A binder for this site on the lysozyme inhibitor LprI-like N-terminal domain-containing protein from Lysobacter faced a largely helical surface on which charged side chains were mixed with hydrophobic ones. Covering such a surface means stripping water from polar groups, a cost that new interactions have to repay.

The target sequence was: MTRPSYDHCLEQTEGVTPAIQECVDTEYEYQDKRLNDAYKALLTKLPQERHDGLREQQRAWIKKRDADCDTGPEPGQGQTLEANACLVDMTAARAGELEAMLAGA

The starting nanobody was: QVQLVESGGGLVQPGGRLRLSCAASGFTFSIATMQWYRQSPGTERELVAAIYSSGGITDYGDSVKGRFTISRDNAKTTVYLEMNSLKPEDTATYYCSAEYRATEYWGRGTQVTVSS

The two are predicted to dock like this:
Amino acid sequence: MTRPSYDHCLEQTEGVTPAIQECVDTEYEYQDKRLNDAYKALLTKLPQERHDGLREQQRAWIKKRDADCDTGPEPGQGQTLEANACLVDMTAARAGELEAMLAGA
Amino acid sequence: QVQLVESGGGLVQPGGRLRLSCAASGFTFSIATMQWYRQSPGTERELVAAIYSSGGITDYGDSVKGRFTISRDNAKTTVYLEMNSLKPEDTATYYCSAEYRATEYWGRGTQVTVSS
């Protein structure tokens, strides 16, 4: 789930593309760190024989995220912005999934 | 406009160490998967190491586990390969690779030669 500060940032841009991209980049960095922290914690908690499976799940998820958010060749600014927001949303969702796995471990 | 520039290769004796760098530009580095591959003449390129997202998820080829370490610095848009306990079998051209928005980009490579 993305942060309320992300929504507040977007509201203040008034549709200005560079300002929107700054909000998206800031939220992506947060969600990416959140994801990585959950993944590392899972590796610490899970027995070694589960580690390869988790790594494969992460590689598959990265491929899916990249495919789902793919703009195709020569995107415009709006398409690039939508793709970057897609990356934020998918990364936030995956971070939540890994955190739920960590809680159930 | 995507550019990947490797550096740090060279000639080193067995048991030595090297650090490779790959300076990246022209894309959003922080959401790219960065990789090192290597290739000797007459062989296929093989994955040496991969680092996903901002550095928490890494993979290594079996032959380099425990000897090589991949890392990234998002502020400098640079990926590194720390190579320790080098063996003659590590002799190859090492390539930096970026996977970004379903497209794979390649650097020109840097030569590492491990020989007496």

All structures here were predicted, and every verdict on binding was computed from their interfaces rather than measured. Residues were numbered sequentially along each chain, without an antibody scheme, and all mutations were in the binder. The starting nanobody, which could not be placed reliably on the target, served as the first working design.

Step 1 put aromatic side chains into CDR2 and CDR3 with p.Ser54Tyr + p.Gly56Phe + p.Asp59Trp + p.Ala102His, replacing residues that had no assignable partners. The variant was a poorer predicted binder and was set aside. Its placement was also uncertain, so contacts offered no explanation.

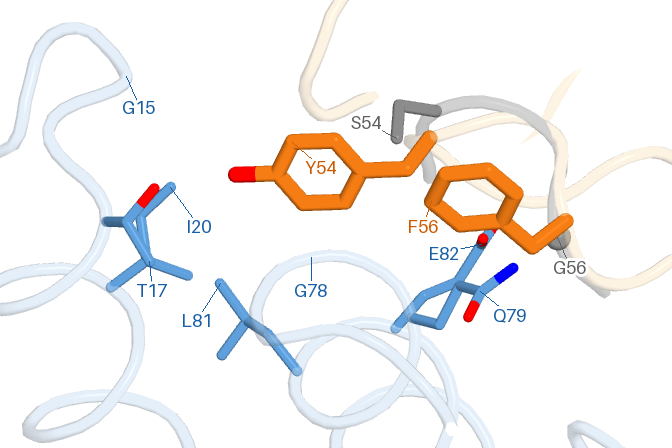
Mutations p.Ser54Tyr + p.Gly56Phe are shown with the old binder laid onto the new pose, old side chains gray, new ones orange, and target residues including Thr17, Ile20 and Leu81 blue. In every panel, a dashed line is a polar contact in that particular model; the text counts only contacts that most of the models share.

Step 2 tried p.Met34Leu in CDR1, where the methionine had no known target contact. Predicted binding was essentially unchanged and no dependable pose emerged, so Met34 stayed.

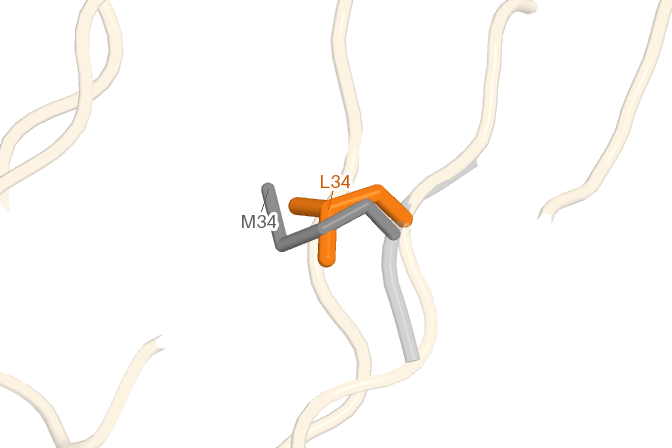
The p.Met34Leu site is shown, with no target residue close enough to draw.

In step 3, p.Ile57Lys placed a positive charge in CDR2, again at a position without defined partners. It was expected to reduce affinity and was dropped. The complex remained too uncertain to say why.

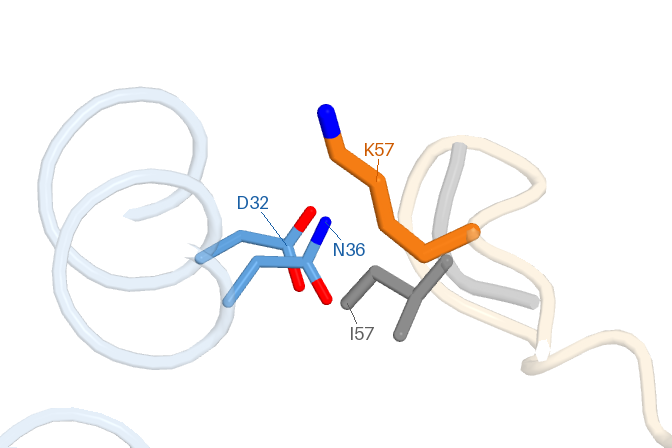
Target Asp32 and Asn36 appear beside p.Ile57Lys, with the old binder laid onto the new pose.

Step 4, p.Gly56Thr, gave a branched side chain to the neighbouring glycine, whose contacts were equally unknown. A poorer predicted binder resulted, still without an interpretable interface, and the starting sequence remained the working design.

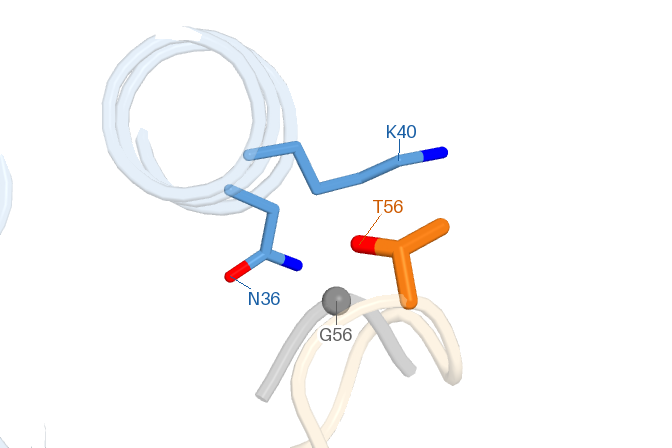
The p.Gly56Thr site is drawn with target Asn36 and Lys40.

Step 5 altered all three CDRs of the still unplaced nanobody with p.Ile31Thr + p.Gly56Ala + p.Thr58Ile + p.Ala102Leu. This was a far better predicted binder and became the working design. A well-defined pose appeared, in which binder Thr31 lay against target Tyr28, Glu29 and Asp32, while Ala56 just grazed target Tyr39 and Arg55. The backbone of Ile58 hydrogen-bonded to target Arg59, and Leu102 nestled against target Asp66, Cys69 and Leu87. Leucine plausibly supplied a hydrophobic anchor, and threonine may have suited its acidic neighbours better than isoleucine, but the credit could not be divided among the four mutations.

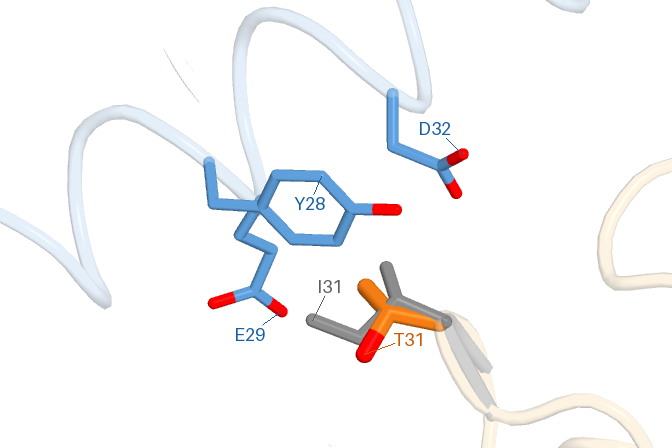
Target Tyr28, Glu29 and Asp32 are shown around p.Ile31Thr, with the old binder laid onto the new pose.

Step 6, p.Asp59Leu, replaced the CDR2 aspartate that formed a salt bridge with target Arg59. It was expected to reduce affinity sharply, and the aspartate was retained. The variant had no reliable pose, suggesting that the charge pair, which leucine cannot make, helped hold the loop on the target.

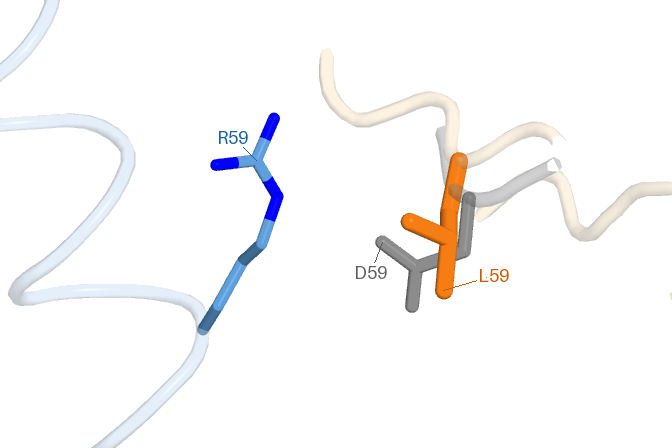
The binder's p.Asp59Leu is shown with target Arg59.

In step 7, p.Leu102Trp enlarged the CDR3 residue resting on target Asp66, Cys69 and Leu87. The variant was a much poorer predicted binder and was discarded. Its placement became uncertain, perhaps because the indole ring was too big for the space that leucine occupied.

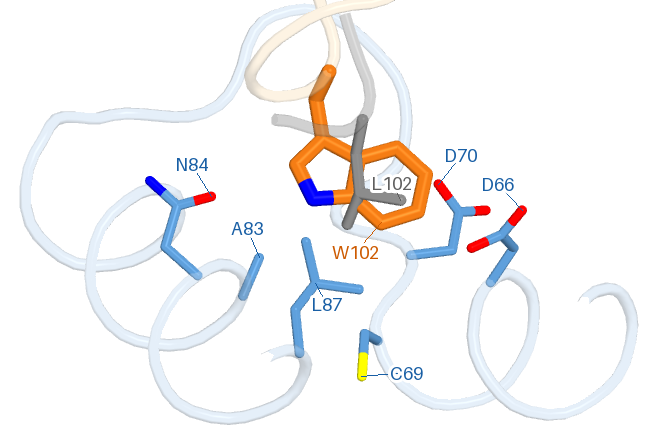
The p.Leu102Trp site appears among target Asp66, Cys69, Ala83 and Leu87.

Step 8 shortened the same leucine, with the same partners, through p.Leu102Val. Predicted affinity held about level, and the working design kept leucine. Valine still touched target Leu87 but exchanged Asp66 and Cys69 for Thr71 and Ala83, so this patch apparently accepted a compact aliphatic group in more than one arrangement.

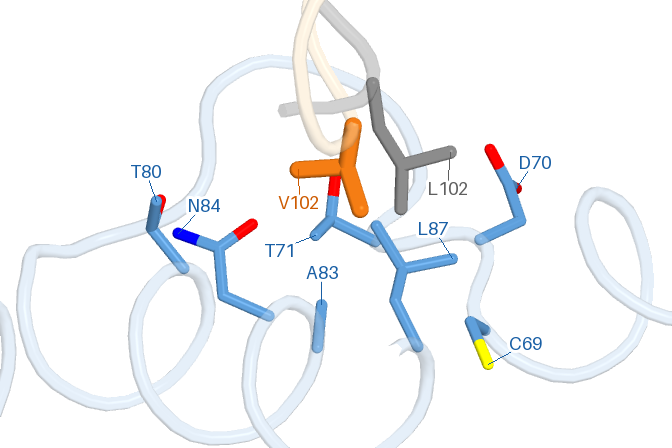
Target Cys69, Thr71, Ala83 and Leu87 are drawn around p.Leu102Val.

Step 9 combined p.Tyr52Trp + p.Ile57Trp + p.Ile58Trp + p.Arg101Leu. In CDR2, Tyr52 had touched target Ile62, Ile57 had lain against target Tyr39, Gln58 and Arg59, and Ile58 had made its backbone bond to that arginine. In CDR3, Arg101 had contacted target Gln21 and Asn84 and paired with Asp25. Together the mutations were expected to reduce affinity, and none was kept. Trp52 and Trp58 found no consistent partner, Trp57 retained only target Tyr39 and Gln58, and Leu101 met target Tyr28, Asn84 and Leu87. The added hydrophobic bulk probably failed to repay the lost salt bridge and hydrogen bond, although no single mutation could be blamed.

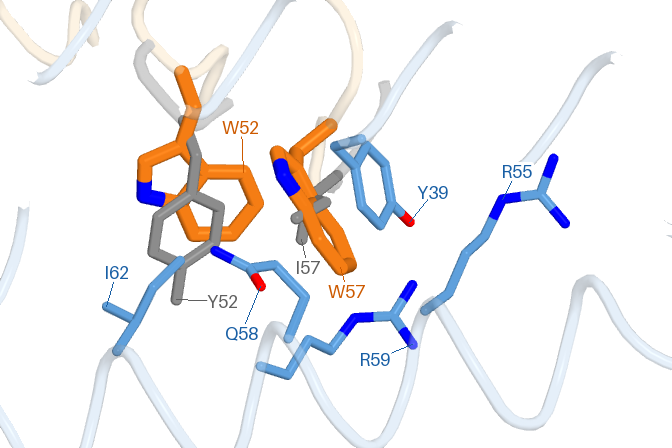
Mutations p.Tyr52Trp + p.Ile57Trp are shown with target Tyr39, Gln58, Arg59 and Ile62.

Step 10 introduced p.Thr31Tyr + p.Ala56Lys + p.Ile58Met + p.Leu102Ile. The old residues had respectively touched the target around Glu29, brushed Tyr39 and Arg55, bonded to Arg59, and covered the Leu87 patch. The outcome was a far poorer predicted binder, which was rejected. No trustworthy pose remained, so crowding by tyrosine or repulsion between the lysine and nearby basic target residues could only be conjectured.

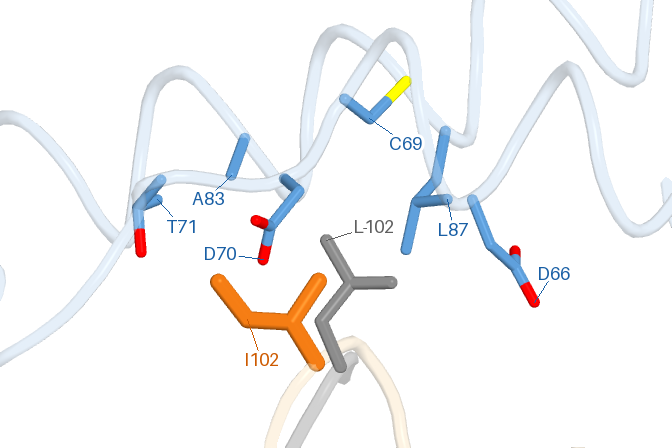
Target Asp66, Cys69 and Leu87 appear near p.Leu102Ile, with the variant laid onto the earlier design's pose.

Step 11, p.Ile57Leu, moved the branch point of the CDR2 side chain lying against target Tyr39, Gln58 and Arg59. It was expected to enhance affinity greatly and entered the working design. Leu57 kept target Gln58 and Arg59 but touched Arg55 in place of Tyr39, while binder Ala56 gained contact with target Lys40. Because the two isomers are similarly hydrophobic, shape was the likely cause: branching farther from the backbone may have let the loop settle more snugly against the helices.

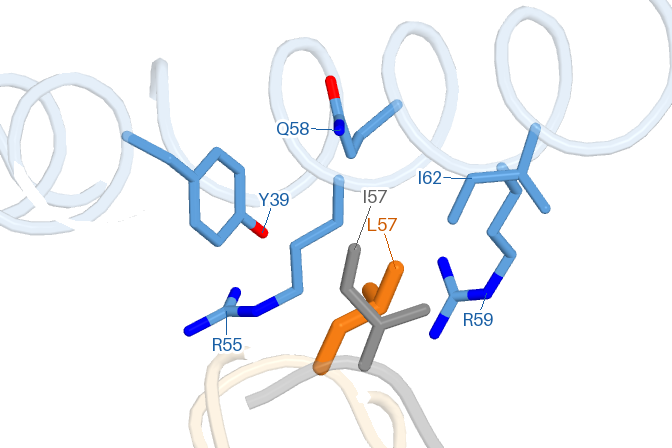
The p.Ile57Leu site is drawn with target Tyr39, Arg55, Gln58 and Arg59.

In step 12, p.Leu102Lys put a charge on the CDR3 residue that covered target Asp66, Cys69 and Leu87. This gave a poorer predicted binder, so leucine stayed. The lysine hydrogen-bonded to the backbone of target Asp66 and Cys69 and touched Thr71 and Leu87, but binder Ala56 lost its contact with target Lys40. The new bonds presumably did not cover the cost of partly desolvating an ammonium group.

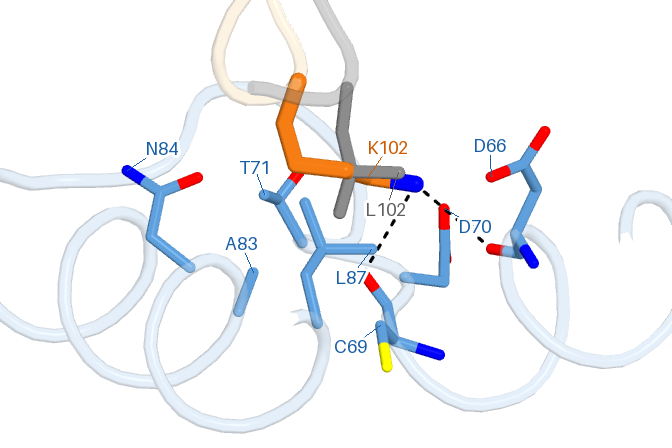
Target Asp66, Cys69, Thr71 and Leu87 are shown around p.Leu102Lys.

Step 13 made p.Thr31Ala + p.Ser53Phe + p.Ser54Thr + p.Leu102Val. Thr31 and Leu102 had occupied their patches around target Glu29 and Leu87; in CDR2, Ser53 had hydrogen-bonded to target Asp32 and Asn36, and Ser54 had leaned on that asparagine. The set was expected to reduce affinity severely and was abandoned. The binder could no longer be placed with confidence. Since Val102 had been tolerated in an earlier background, suspicion fell on the others, especially the phenylalanine replacing a bonded hydroxyl, though this step did not isolate it.

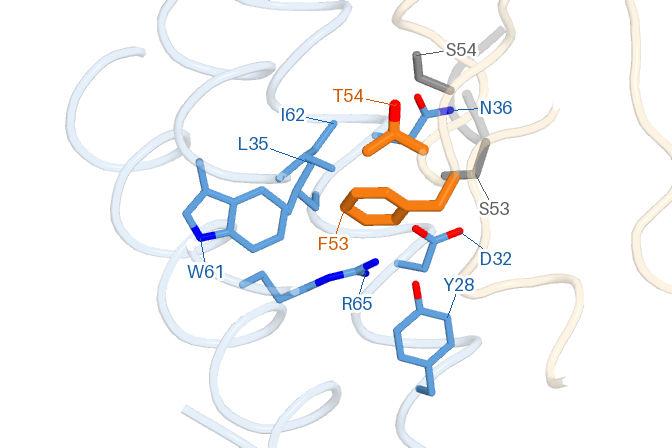
Mutations p.Ser53Phe + p.Ser54Thr appear with target Asp32, Leu35, Asn36 and Trp61.

Step 14, p.Ser54Gly, removed the side chain of the CDR2 residue resting on target Asn36. The variant was a better predicted binder and became the working design. The Gly54 backbone hydrogen-bonded to target Lys40, and binder Ser53 gained a backbone bond to target Asn36. Glycine can adopt torsion angles that are costly for other residues, which probably helped the loop turn its peptide groups toward these partners.

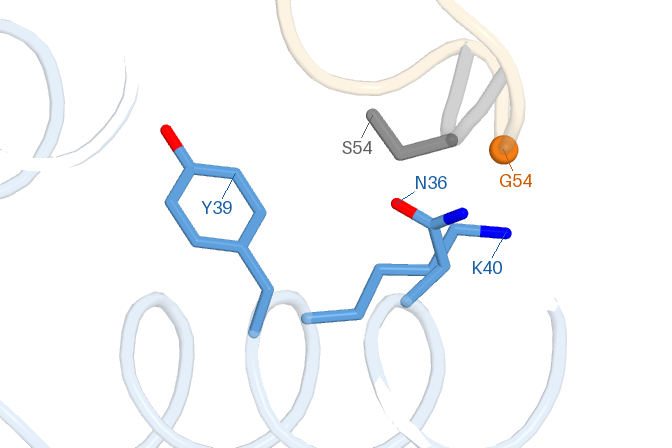
The p.Ser54Gly site is shown with target Asn36, Tyr39 and Lys40.

Step 15 applied p.Ser53His to the adjacent serine, which bonded to target Asp32 and Asn36. A far poorer predicted binder emerged, and serine was retained. Histidine still hydrogen-bonded to both residues and also pressed against Asp32, but the backbone bond to Asn36 disappeared, as did the contact between binder Arg101 and target Gln21. The ring may have been too large, shifting the binder enough to affect even CDR3.

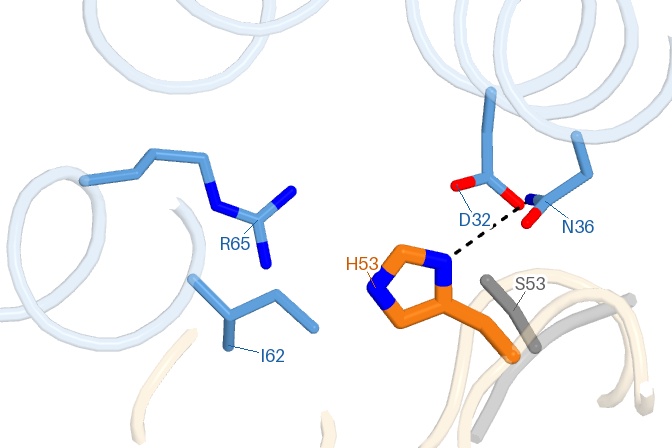
Target Asp32, Asn36, Ile62 and Arg65 are drawn around p.Ser53His.

In step 16, p.Ala56Ile enlarged the CDR2 alanine that sat against target Tyr39 and Lys40. Predicted binding was about the same, so alanine stayed. Isoleucine touched the same pair, while the backbone bond from binder Gly54 to target Lys40 was lost, possibly cancelling any gain from extra buried surface.

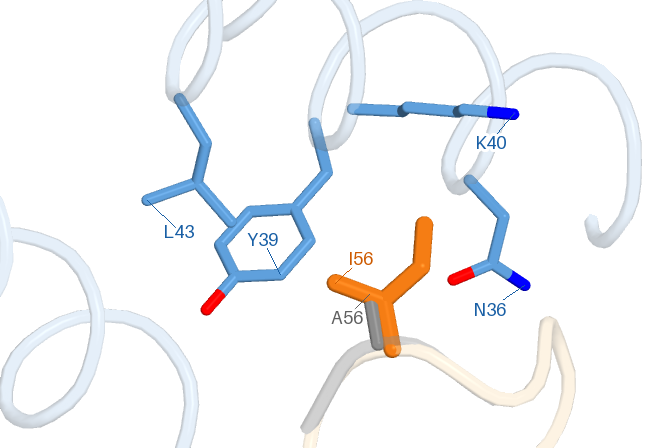
The p.Ala56Ile site appears with target Asn36, Tyr39, Lys40 and Leu43.

The best design overall came from step 14 and carried p.Ile31Thr + p.Ser54Gly + p.Gly56Ala + p.Ile57Leu + p.Thr58Ile + p.Ala102Leu. It was a far better predicted binder than the start, with a confidently modelled interface.

Its sequence was: QVQLVESGGGLVQPGGRLRLSCAASGFTFSTATMQWYRQSPGTERELVAAIYSGGALIDYGDSVKGRFTISRDNAKTTVYLEMNSLKPEDTATYYCSAEYRLTEYWGRGTQVTVSS

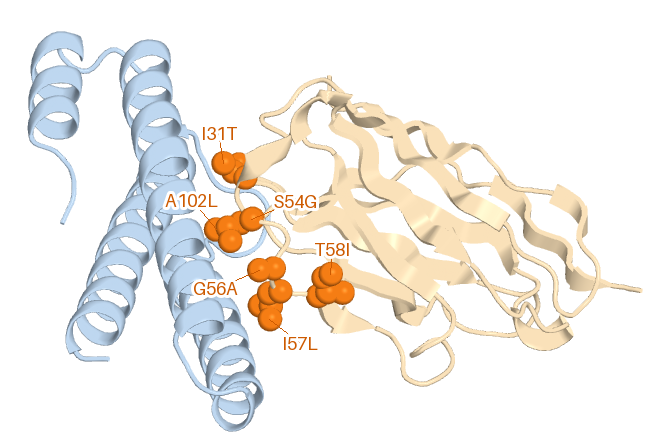
The whole final complex is shown with the target pale blue, the binder pale orange, and side chains that differ from the start as orange spheres.

The predictions favored a closely fitting CDR2 above all. That meant a small hydrogen-bonding serine at binder position 53 facing target Asp32 and Asn36, glycine at 54 offering its backbone to target Lys40, and leucine at 57 against target Arg55, Gln58 and Arg59. Target Arg59 also engaged the backbone of binder residue 58 and the carboxylate at 59, while binder Tyr52 covered target Ile62 and position 56 accepted alanine or isoleucine.

In CDR3 they favored leucine or valine at 102 beside target Leu87. Binder Arg101 paired with target Asp25, and Thr28 and Thr31 of CDR1 lay against target Glu29, though none of these three was tested alone. The models argued against a ring at 53, loss of the acid at 59, and tryptophan or lysine at 102, and they gave no reward for adding several bulky residues at once.